# Side-chain swaps in an antibody Fv against an EexN family lipoprotein

The target was an EexN family lipoprotein from Enterobacteriaceae: MRNSKIVFLFSMVFLVAGCKEETKSVDWWTNHPKEAVDKYKECKKSGSDSENCKNVKRAGLIISDTYPPMNEIYKQEAKELDKKLGTIK

The starting antibody Fv, numbered sequentially along each chain, was: VH: EVQLVQSGAEVKKPGESLKISCKGSGYLISLYTIGWVRQMPGKGLEWMGMINLLFSETYYSEKFKVQVTISADKSISTAYLQWSSLKASDTAMYYCAREKFFKITVLAYWGQGTLVTVSS VL: DIVMTQTPLSLSVTPGQPASISCRSSQSVLSPLGKNMLHWYLQKPGQSPQLLIYNASNRASGVPDRFSGSGSGTDFTLKISRVEAEDVGVYYCMQGLNFVYTFGQGTKVEIK

Folding the sequences together gives this model.
Amino acid sequence: MRNSKIVFLFSMVFLVAGCKEETKSVDWWTNHPKEAVDKYKECKKSGSDSENCKNVKRAGLIISDTYPPMNEIYKQEAKELDKKLGTIK
Amino acid sequence: EVQLVQSGAEVKKPGESLKISCKGSGYLISLYTIGWVRQMPGKGLEWMGMINLLFSETYYSEKFKVQVTISADKSISTAYLQWSSLKASDTAMYYCAREKFFKITVLAYWGQGTLVTVSS
Amino acid sequence: DIVMTQTPLSLSVTPGQPASISCRSSQSVLSPLGKNMLHWYLQKPGQSPQLLIYNASNRASGVPDRFSGSGSGTDFTLKISRVEAEDVGVYYCMQGLNFVYTFGQGTKVEIK
């Protein structure tokens, strides 16, 4: 009778741990621009170097020319970097 | 006005190292990607790779991935192409090029070229 | 890598006559955002390459109206309606899909 609770708890832990970090491709993020913006903001806030964060950054470069929310984020980041480097005022 | 100015011609021997440069000028320098293109004597254009200056990320053609290193110094708006050990087959014209208007796939602005000659 | 094949590799044209250059890719160069990532460059003798056409059909700044591009997916064409002496050089198509680019072999255009 006591063994069934332990088996359930053990199974729940493994299932939760195994499902959290699905990696999506650069192509997937490129085709989901709203999700890409949301993910990029999350990655920037957390400082994560996960594969999803690497992929979404690349997808952001692809879509930024034609997707205004991503374009504005990258323009602002470039402006801040150029000011820090002294290449603009 | 957008300009890409490359370092001068080089005459080298096999086994020597070399680093050539491409200096850009323009408004938001960090928004663009600098690519490198090889043209062997009498041959066509070959894309070698590129560097995105915002993220300092490099992308290589598989052919060139282990043959050269692409890098940048963002504080002076300069990208580099580097060999650790030159071969005679590296004799070529090398162009740098920059994307048009934050379009990472279009090489709209080209440097003047750097002729590299590698001979015994 | 996507292979780009140009035909012809060499073209000799009487001044004032049209010219047409074909570029075929080994797979589609249509982006997820609906743009054909196919570009045309001209390298005049002794010069750096210059952009002529981007995204299959858009003329770059300063490019004369006699140049036009067309096509989609895997098949693309550059047309020169009336070839002039200043149009001599080597024409290259290039695919720019994703982060690994490739050039065609080039088409040398000469005046007959």
């Amino acid at each position: 009778m006591r063994n069934s609770k332990i088996v359930f708890l053990f199974s729940m832990v493994f299932l939760v741990a195994g499902c959290k970090e699905e990696t999506k491709s650069v192509d997937w993020w490129t085709n989901h621009p709203k999700e890409a913006v949301d993910k990029y903001k999350e990655c920037k806030k957390s400082g994560s170097d996960s594969e999803n964060c690497k992929n979404v950054k690349r997808a952001g470069l692809i879509i930024s020319d034609t997707y205004p929310p991503m374009n504005e984020i990258y323009k602002q980041e470039a402006k801040e970097l150029d000011k820090k480097l002294g290449t603009i005022k | 006005e957008v300009q890409l100015v490359q370092s001068g011609a080089e005459v080298k021997k096999p086994g020597e190292s070399l680093k050539i440069s491409c200096k850009g000028s323009g408004y938001l320098i960090s928004l663009y990607t600098i690519g490198w293109v090889r043209q062997m004597p009498g041959k066509g254009l070959e894309w070698m790779g590129m560097i995105n200056l915002l993220f300092s990320e490099t992308y290589y053609s598989e052919k060139f991935k282990v043959q050269v290193t692409i890098s940048a110094d963002k504080s002076i708006s300069t990208a580099y192409l580097q060999w650790s050990s030159l071969k005679a087959s590296d004799t070529a014209m090398y162009y740098c090029a920059r994307e048009k208007f934050f379009k990472i796939t279009v090489l709209a602005y080209w440097g003047q070229g750097t002729l590299v000659t590698v001979s015994s | 890598d996507i292979v780009m094949t140009q035909t012809p590799l060499s073209l000799s044209v009487t001044p004032g006559q049209p010219a047409s250059i074909s570029c075929r890719s080994s797979q589609s160069v249509l982006s997820p955002l609906g743009k054909n990532m196919l570009h045309w460059y001209l390298q005049k003798p002794g010069q750096s390459p210059q952009l002529l056409i981007y995204n299959a059909s858009n003329r770059a700044s300063g490019v004369p109206d006699r140049f036009s591009g067309s096509g989609s997916g895997t098949d693309f064409t550059l047309k020169i309606s009336r070839v002039e002496a200043e149009d001599v050089g080597v024409y290259y198509c290039m695919q720019g899909l994703n982060f690994v680019y490739t050039f065609g072999q080039g088409t040398k255009v000469e005046i007959k």

All structures, and all judgments of stronger, weaker or unchanged binding, were computed rather than measured.

## 1. Heavy-chain L54F

Once heavy-chain L54F was in the sequence, predicted affinity was lower. In CDR-H2, Leu54 had rested against target Tyr74, Glu77 and Ala78. The variant could not be placed reliably on the target, so contacts offered no explanation. The starting sequence remained the working design.

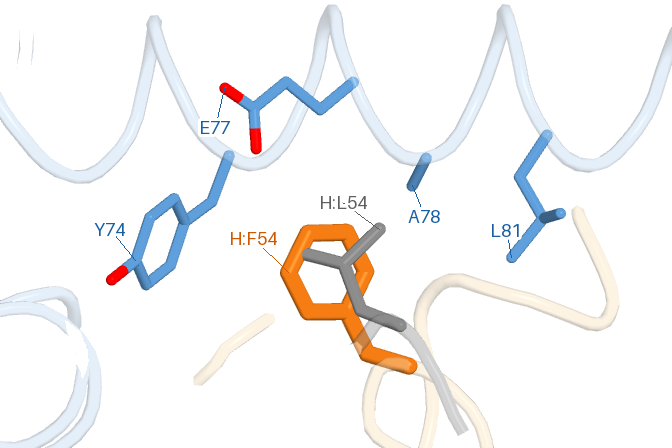
Heavy-chain L54F beside target Tyr74, Glu77, Ala78 and Leu81, with the old side chain gray, the new one orange and target residues blue. The close-ups each come from a single predicted structure, whose polar contacts are dashed; the description keeps to bonds found in a majority of the models.

## 2. Heavy-chain S30T

Applied to the working design, heavy-chain S30T was predicted to be roughly binding-neutral. Ser30, in CDR-H1, had touched target Ala78 and Leu81 and formed backbone and side-chain hydrogen bonds with Asp82. Threonine, which also carries a hydroxyl, kept those bonds and added one to the target Ala78 backbone. Preserving the Asp82 bonds probably explained the tie, and serine stayed.

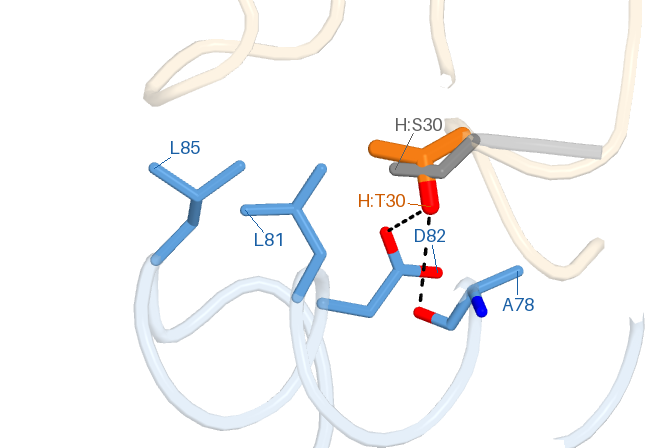
Heavy-chain S30T with target Ala78, Leu81, Asp82 and Leu85.

## 3. Heavy-chain L54D/F55Y

Against the target, the heavy-chain L54D/F55Y variant was predicted to perform far worse than the working design. Leu54 and Phe55 had together covered target Tyr40, Lys57, Leu61, Tyr74, Glu77 and Ala78. No dependable pose emerged for the variant. Adding a charge and a hydroxyl to this hydrophobic pair may have been costly, but their effects could not be separated.

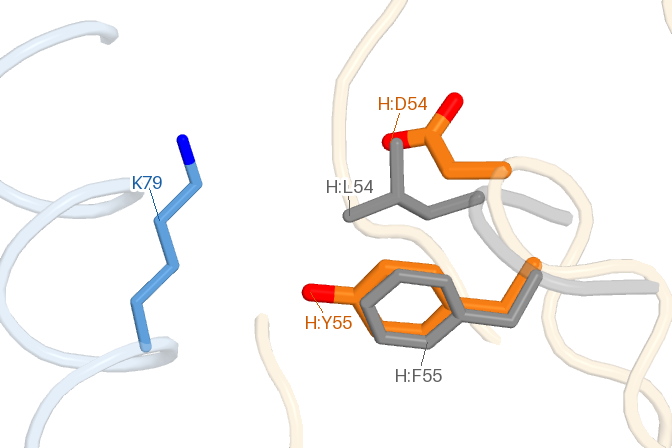
Heavy-chain L54D/F55Y with target Lys79, the old binder laid onto the new pose.

## 4. Heavy-chain Y32A / light-chain S31N

The modeled complex suggested that heavy-chain Y32A / light-chain S31N tightened binding relative to the working design. Neither original residue had steady contact with the target. Heavy-chain Ala32 had none either, while light-chain Asn31 just grazed target Thr66. So faint a contact did not explain the gain, and neither swap could be credited alone. Both entered the working design.

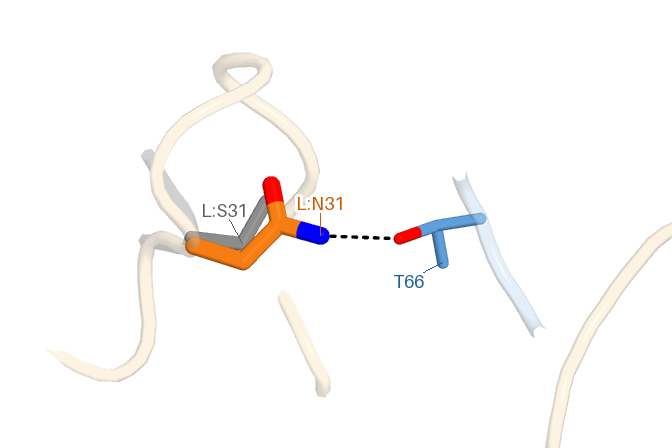
Light-chain S31N near target Thr66, the old binder laid onto the new pose.

## 5. Heavy-chain F55Y

Following heavy-chain F55Y, the target was expected to be bound far worse than by the working design. Phe55 had lain against target Lys57, Leu61 and Tyr74. Tyrosine kept these contacts and hydrogen-bonded to target Tyr40 and Glu77. A hydroxyl must shed water to enter an interface, and the new bonds may not have repaid that cost.

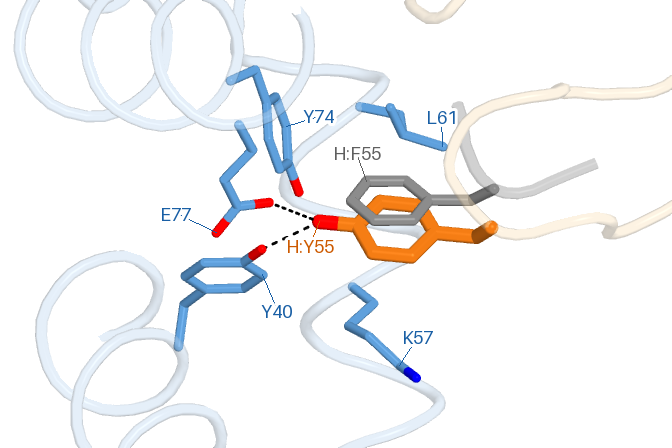
Heavy-chain F55Y among target Tyr40, Lys57, Leu61, Tyr74 and Glu77.

## 6. Light-chain F99R

The computed effect of light-chain F99R on binding, judged against the working design, was a reduction. Phe99, in CDR-L3, had covered target Leu61 and Ile62. Arginine still touched Leu61 and hydrogen-bonded to its backbone and to target Ser64, but lost Ile62. Polar bonds seemed a poor exchange for a ring on these aliphatic side chains.

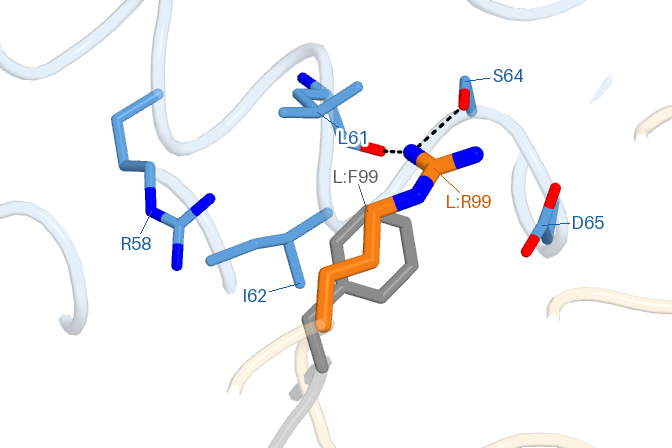
Light-chain F99R with target Arg58, Leu61, Ile62, Ser64 and Asp65.

## 7. Heavy-chain L107Y

With heavy-chain L107Y in the sequence, predicted affinity was much higher. Neither leucine nor tyrosine at this CDR-H3 position touched the target steadily, so direct contacts did not account for the gain. Tyrosine may have supported the loop's shape or the pairing of the antibody chains. The swap was carried forward.

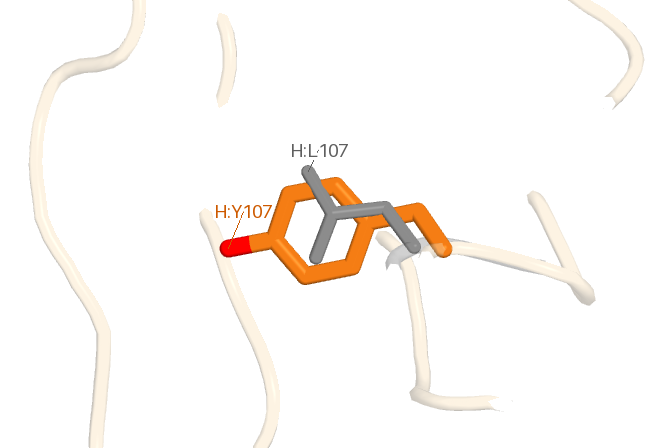
Heavy-chain L107Y, the old binder laid onto the new pose, with no target residue close enough to draw.

## 8. Heavy-chain F55E

Applied to the working design, heavy-chain F55E strongly disfavored modeled binding. The ring's packing against target Tyr40, Lys57, Leu61 and Tyr74 gave way to salt bridges with target Lys44 and Lys57. The new carboxylate also sat near target Glu77. Lost packing and like-charge repulsion probably outweighed both the salt bridges and the contacts gained elsewhere.

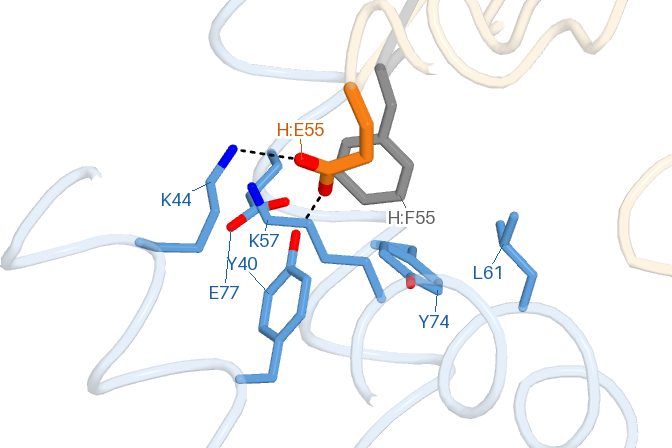
Heavy-chain F55E among target Tyr40, Lys44, Lys57, Leu61, Tyr74 and Glu77.

## 9. Heavy-chain N52Q/K103R

In the predictions, the heavy-chain N52Q/K103R variant performed far worse than the working design. Gln52 touched target Leu61, as Asn52 had. Arg103 kept lysine's salt bridge to target Asp65 but no longer packed against it, and light-chain Phe99 lost target Leu61. The larger side chains may have disturbed the fit, though either swap could have been responsible.

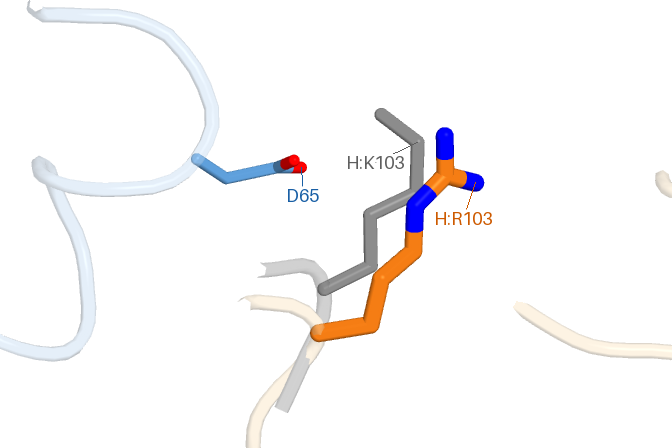
Heavy-chain K103R beside target Asp65.

## 10. Light-chain F99L

The modeled complex indicated that light-chain F99L loosened binding relative to the working design. Phe99 had spanned target Arg58, Leu61 and Ile62, whereas leucine reached only Ile62. Contacts elsewhere were both gained and lost. Hydrophobicity alone was apparently insufficient, suggesting that the breadth of the ring mattered.

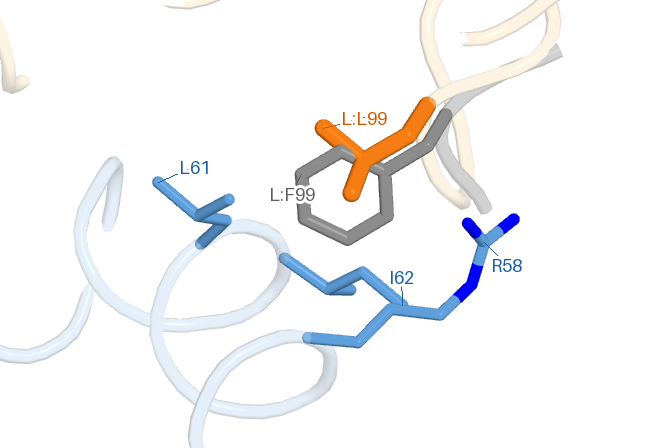
Light-chain F99L with target Arg58, Leu61 and Ile62, the old binder laid onto the new pose.

## 11. Heavy-chain S30R / light-chain F99R

After heavy-chain S30R / light-chain F99R, the target was predicted to be held far more weakly than by the working design. Heavy-chain Ser30 had bonded to target Asp82, and light-chain Phe99 had covered target Arg58, Leu61 and Ile62. The variant's pose was too uncertain to assign new contacts. F99R had already fared poorly alone, but the share due to S30R was unknown.

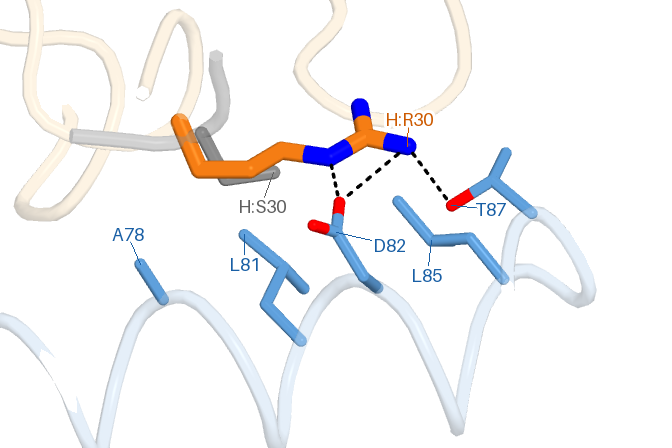
Heavy-chain S30R with target Ala78, Leu81, Asp82, Leu85 and Thr87.

## 12. Heavy-chain F55I/F102H

Judged against the working design, the predicted effect of heavy-chain F55I/F102H was a large reduction in binding. Ile55 kept target Lys57 and Leu61 but lost Tyr40 and Tyr74. Phe102 had contacted target Ser64, Asp65, Asn71 and Lys75, while histidine only touched Asp65 and hydrogen-bonded to Asn71. Both replacements covered less of the target, and either could have contributed.

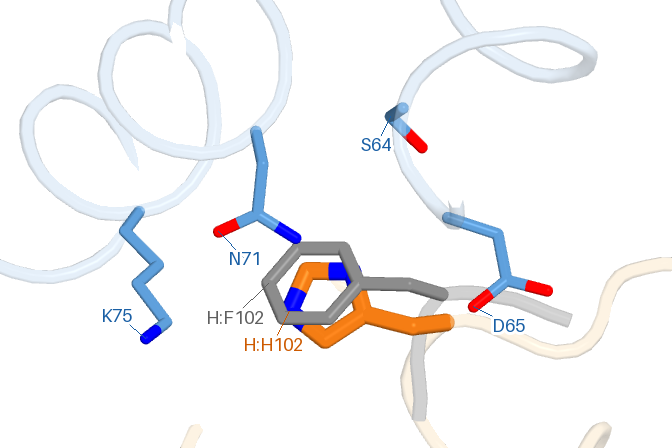
Heavy-chain F102H with target Ser64, Asp65, Asn71 and Lys75.

## 13. Heavy-chain N52F

Once heavy-chain N52F was in place, computed affinity was about unchanged. Phenylalanine touched target Leu61, as asparagine had, while heavy-chain Ser30 lost target Leu81 and its backbone hydrogen bond to Asp82. The ring found no new partner, which may be why extra bulk brought no benefit. Asn52 was retained.

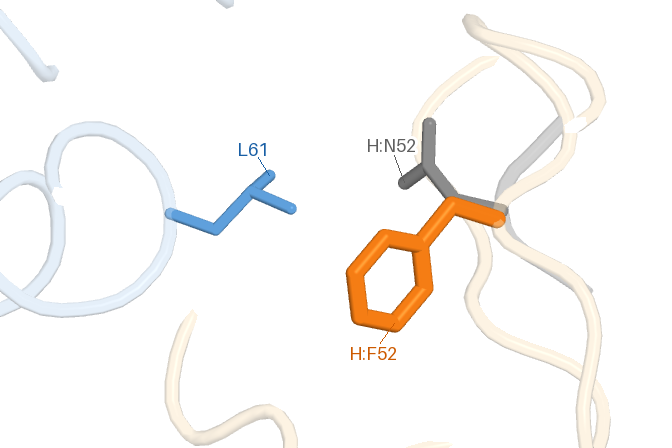
Heavy-chain N52F beside target Leu61.

## 14. Heavy-chain E57D / light-chain F99I

Introduced into the working design, heavy-chain E57D / light-chain F99I was predicted to disfavor binding. Heavy-chain Glu57 had formed a salt bridge with target Arg58, but the shorter aspartate merely brushed target Lys57 and Leu61. Light-chain Ile99 kept target Leu61 and Ile62 and lost Arg58. The salt bridge from heavy-chain Lys103 to target Asp65 also disappeared. These losses plausibly added up, with neither swap isolated.

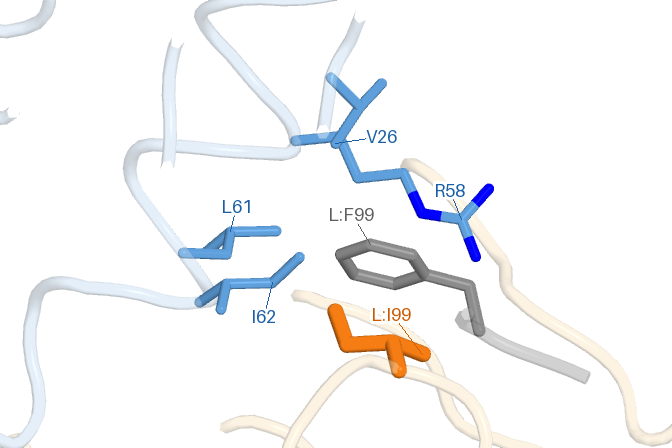
Light-chain F99I with target Val26, Arg58, Leu61 and Ile62.

## 15. Heavy-chain L54F

Against the target, this heavy-chain L54F variant was predicted to perform better than the working design. Both leucine and phenylalanine rested on target Glu77 and Ala78, and elsewhere contacts were only lost, so the gain had no clear structural explanation. The same swap had been unfavorable in the starting sequence, suggesting that its effect depended on the swaps adopted since. Phe54 was kept.

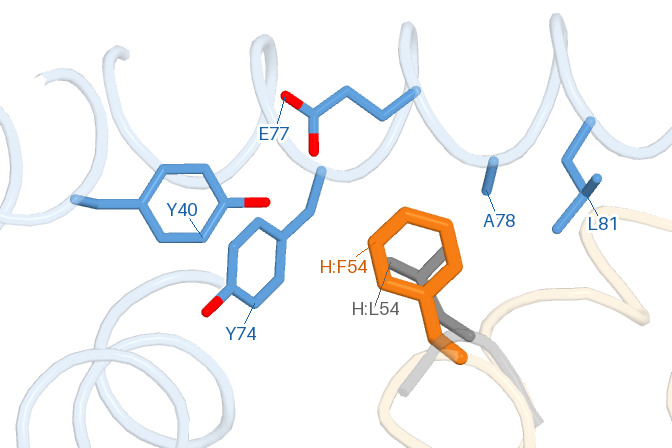
Heavy-chain L54F with target Tyr40, Tyr74, Glu77, Ala78 and Leu81.

## 16. Heavy-chain F102L

The modeled complex suggested that heavy-chain F102L greatly loosened binding compared with the working design. Phe102 had reached across target Ser64, Asp65, Asn71 and Lys75, and leucine retained only Lys75. Even polar residues offer surfaces for packing, and a broad, flat ring probably covered these better than a branched side chain could.

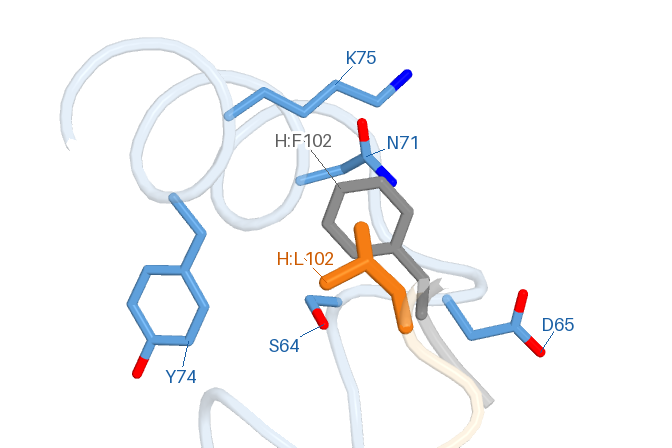
Heavy-chain F102L with target Ser64, Asp65, Asn71, Tyr74 and Lys75.

## 17. Heavy-chain E57D / light-chain L33S

Following heavy-chain E57D / light-chain L33S, the target was expected to be bound much less well than by the working design. This time heavy-chain Asp57 preserved the salt bridge to target Arg58. Light-chain Leu33 had touched target Thr30, but serine made no lasting contact, and light-chain Pro32 lost Thr30 too. Weaker CDR-L1 packing was a plausible cause, although the paired swaps left this unproven.

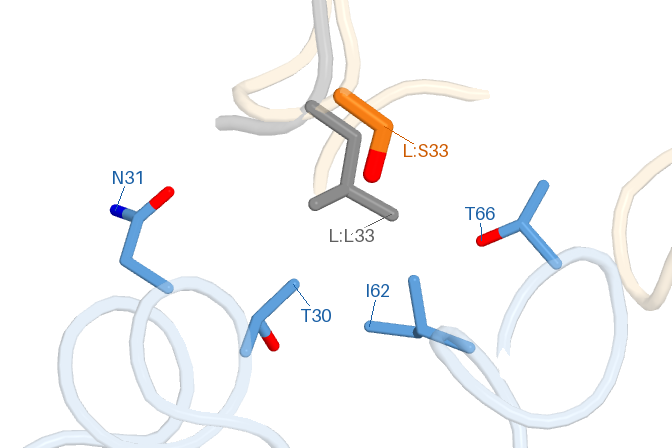
Light-chain L33S with target Thr30, Asn31, Ile62 and Thr66.

## 18. Heavy-chain F55H

The computed effect of heavy-chain F55H, relative to the working design, was a large drop in binding. Histidine kept target Lys57 and Leu61 but lost phenylalanine's contacts with target Tyr40 and Tyr74. Its smaller, more polar ring apparently could not fill the same space.

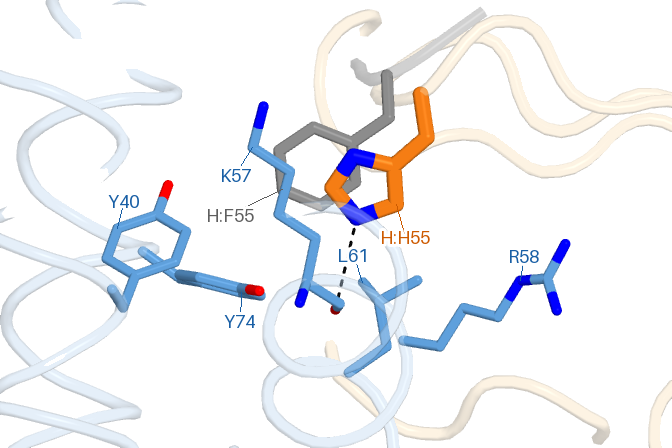
Heavy-chain F55H among target Tyr40, Lys57, Arg58, Leu61 and Tyr74.

## What this target wanted from a binder

The best design carried heavy-chain Y32A/L54F/L107Y and light-chain S31N, and was predicted to bind far better than the start: VH: EVQLVQSGAEVKKPGESLKISCKGSGYLISLATIGWVRQMPGKGLEWMGMINLFFSETYYSEKFKVQVTISADKSISTAYLQWSSLKASDTAMYYCAREKFFKITVYAYWGQGTLVTVSS VL: DIVMTQTPLSLSVTPGQPASISCRSSQSVLNPLGKNMLHWYLQKPGQSPQLLIYNASNRASGVPDRFSGSGSGTDFTLKISRVEAEDVGVYYCMQGLNFVYTFGQGTKVEIK

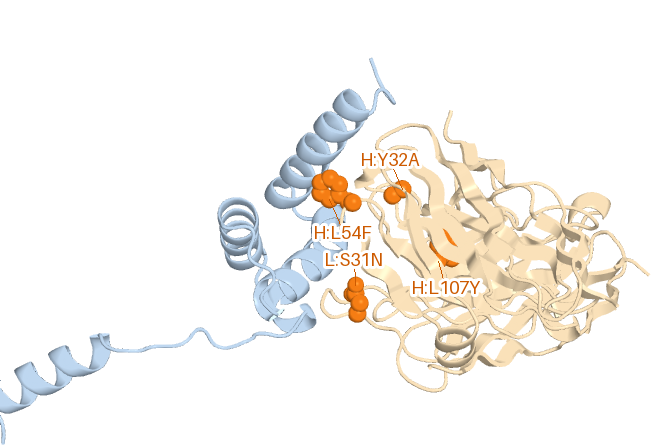
The final complex, target pale blue and binder pale orange, with side chains that differ from the start as orange spheres.

The predictions favored phenylalanine at the main packing sites: heavy-chain Phe55 against target Tyr40, Lys57, Leu61 and Tyr74; heavy-chain Phe102 across target Ser64, Asp65, Asn71 and Lys75; and light-chain Phe99 on target Arg58 and Ile62. Heavy-chain Phe54, over target Glu77 and Ala78, was favored only in the later background. Heavy-chain Tyr107 helped without steady target contact, and heavy-chain Ala32 and light-chain Asn31 were favored as a pair.

Around the rings, the favored model had a small hydroxyl residue at heavy-chain position 30 bonding to target Asp82, with serine and threonine comparable. Heavy-chain Glu57 and Lys103 paired with target Arg58 and Asp65, respectively, and light-chain Leu33 rested on target Thr30. These three binder residues were changed only in double swaps, so the case for keeping each was less certain.

The predictions argued against smaller, more polar or charged replacements for the main rings, even ones that added hydrogen bonds or salt bridges. This held most clearly at heavy-chain Phe55, where even tyrosine was strongly disfavored.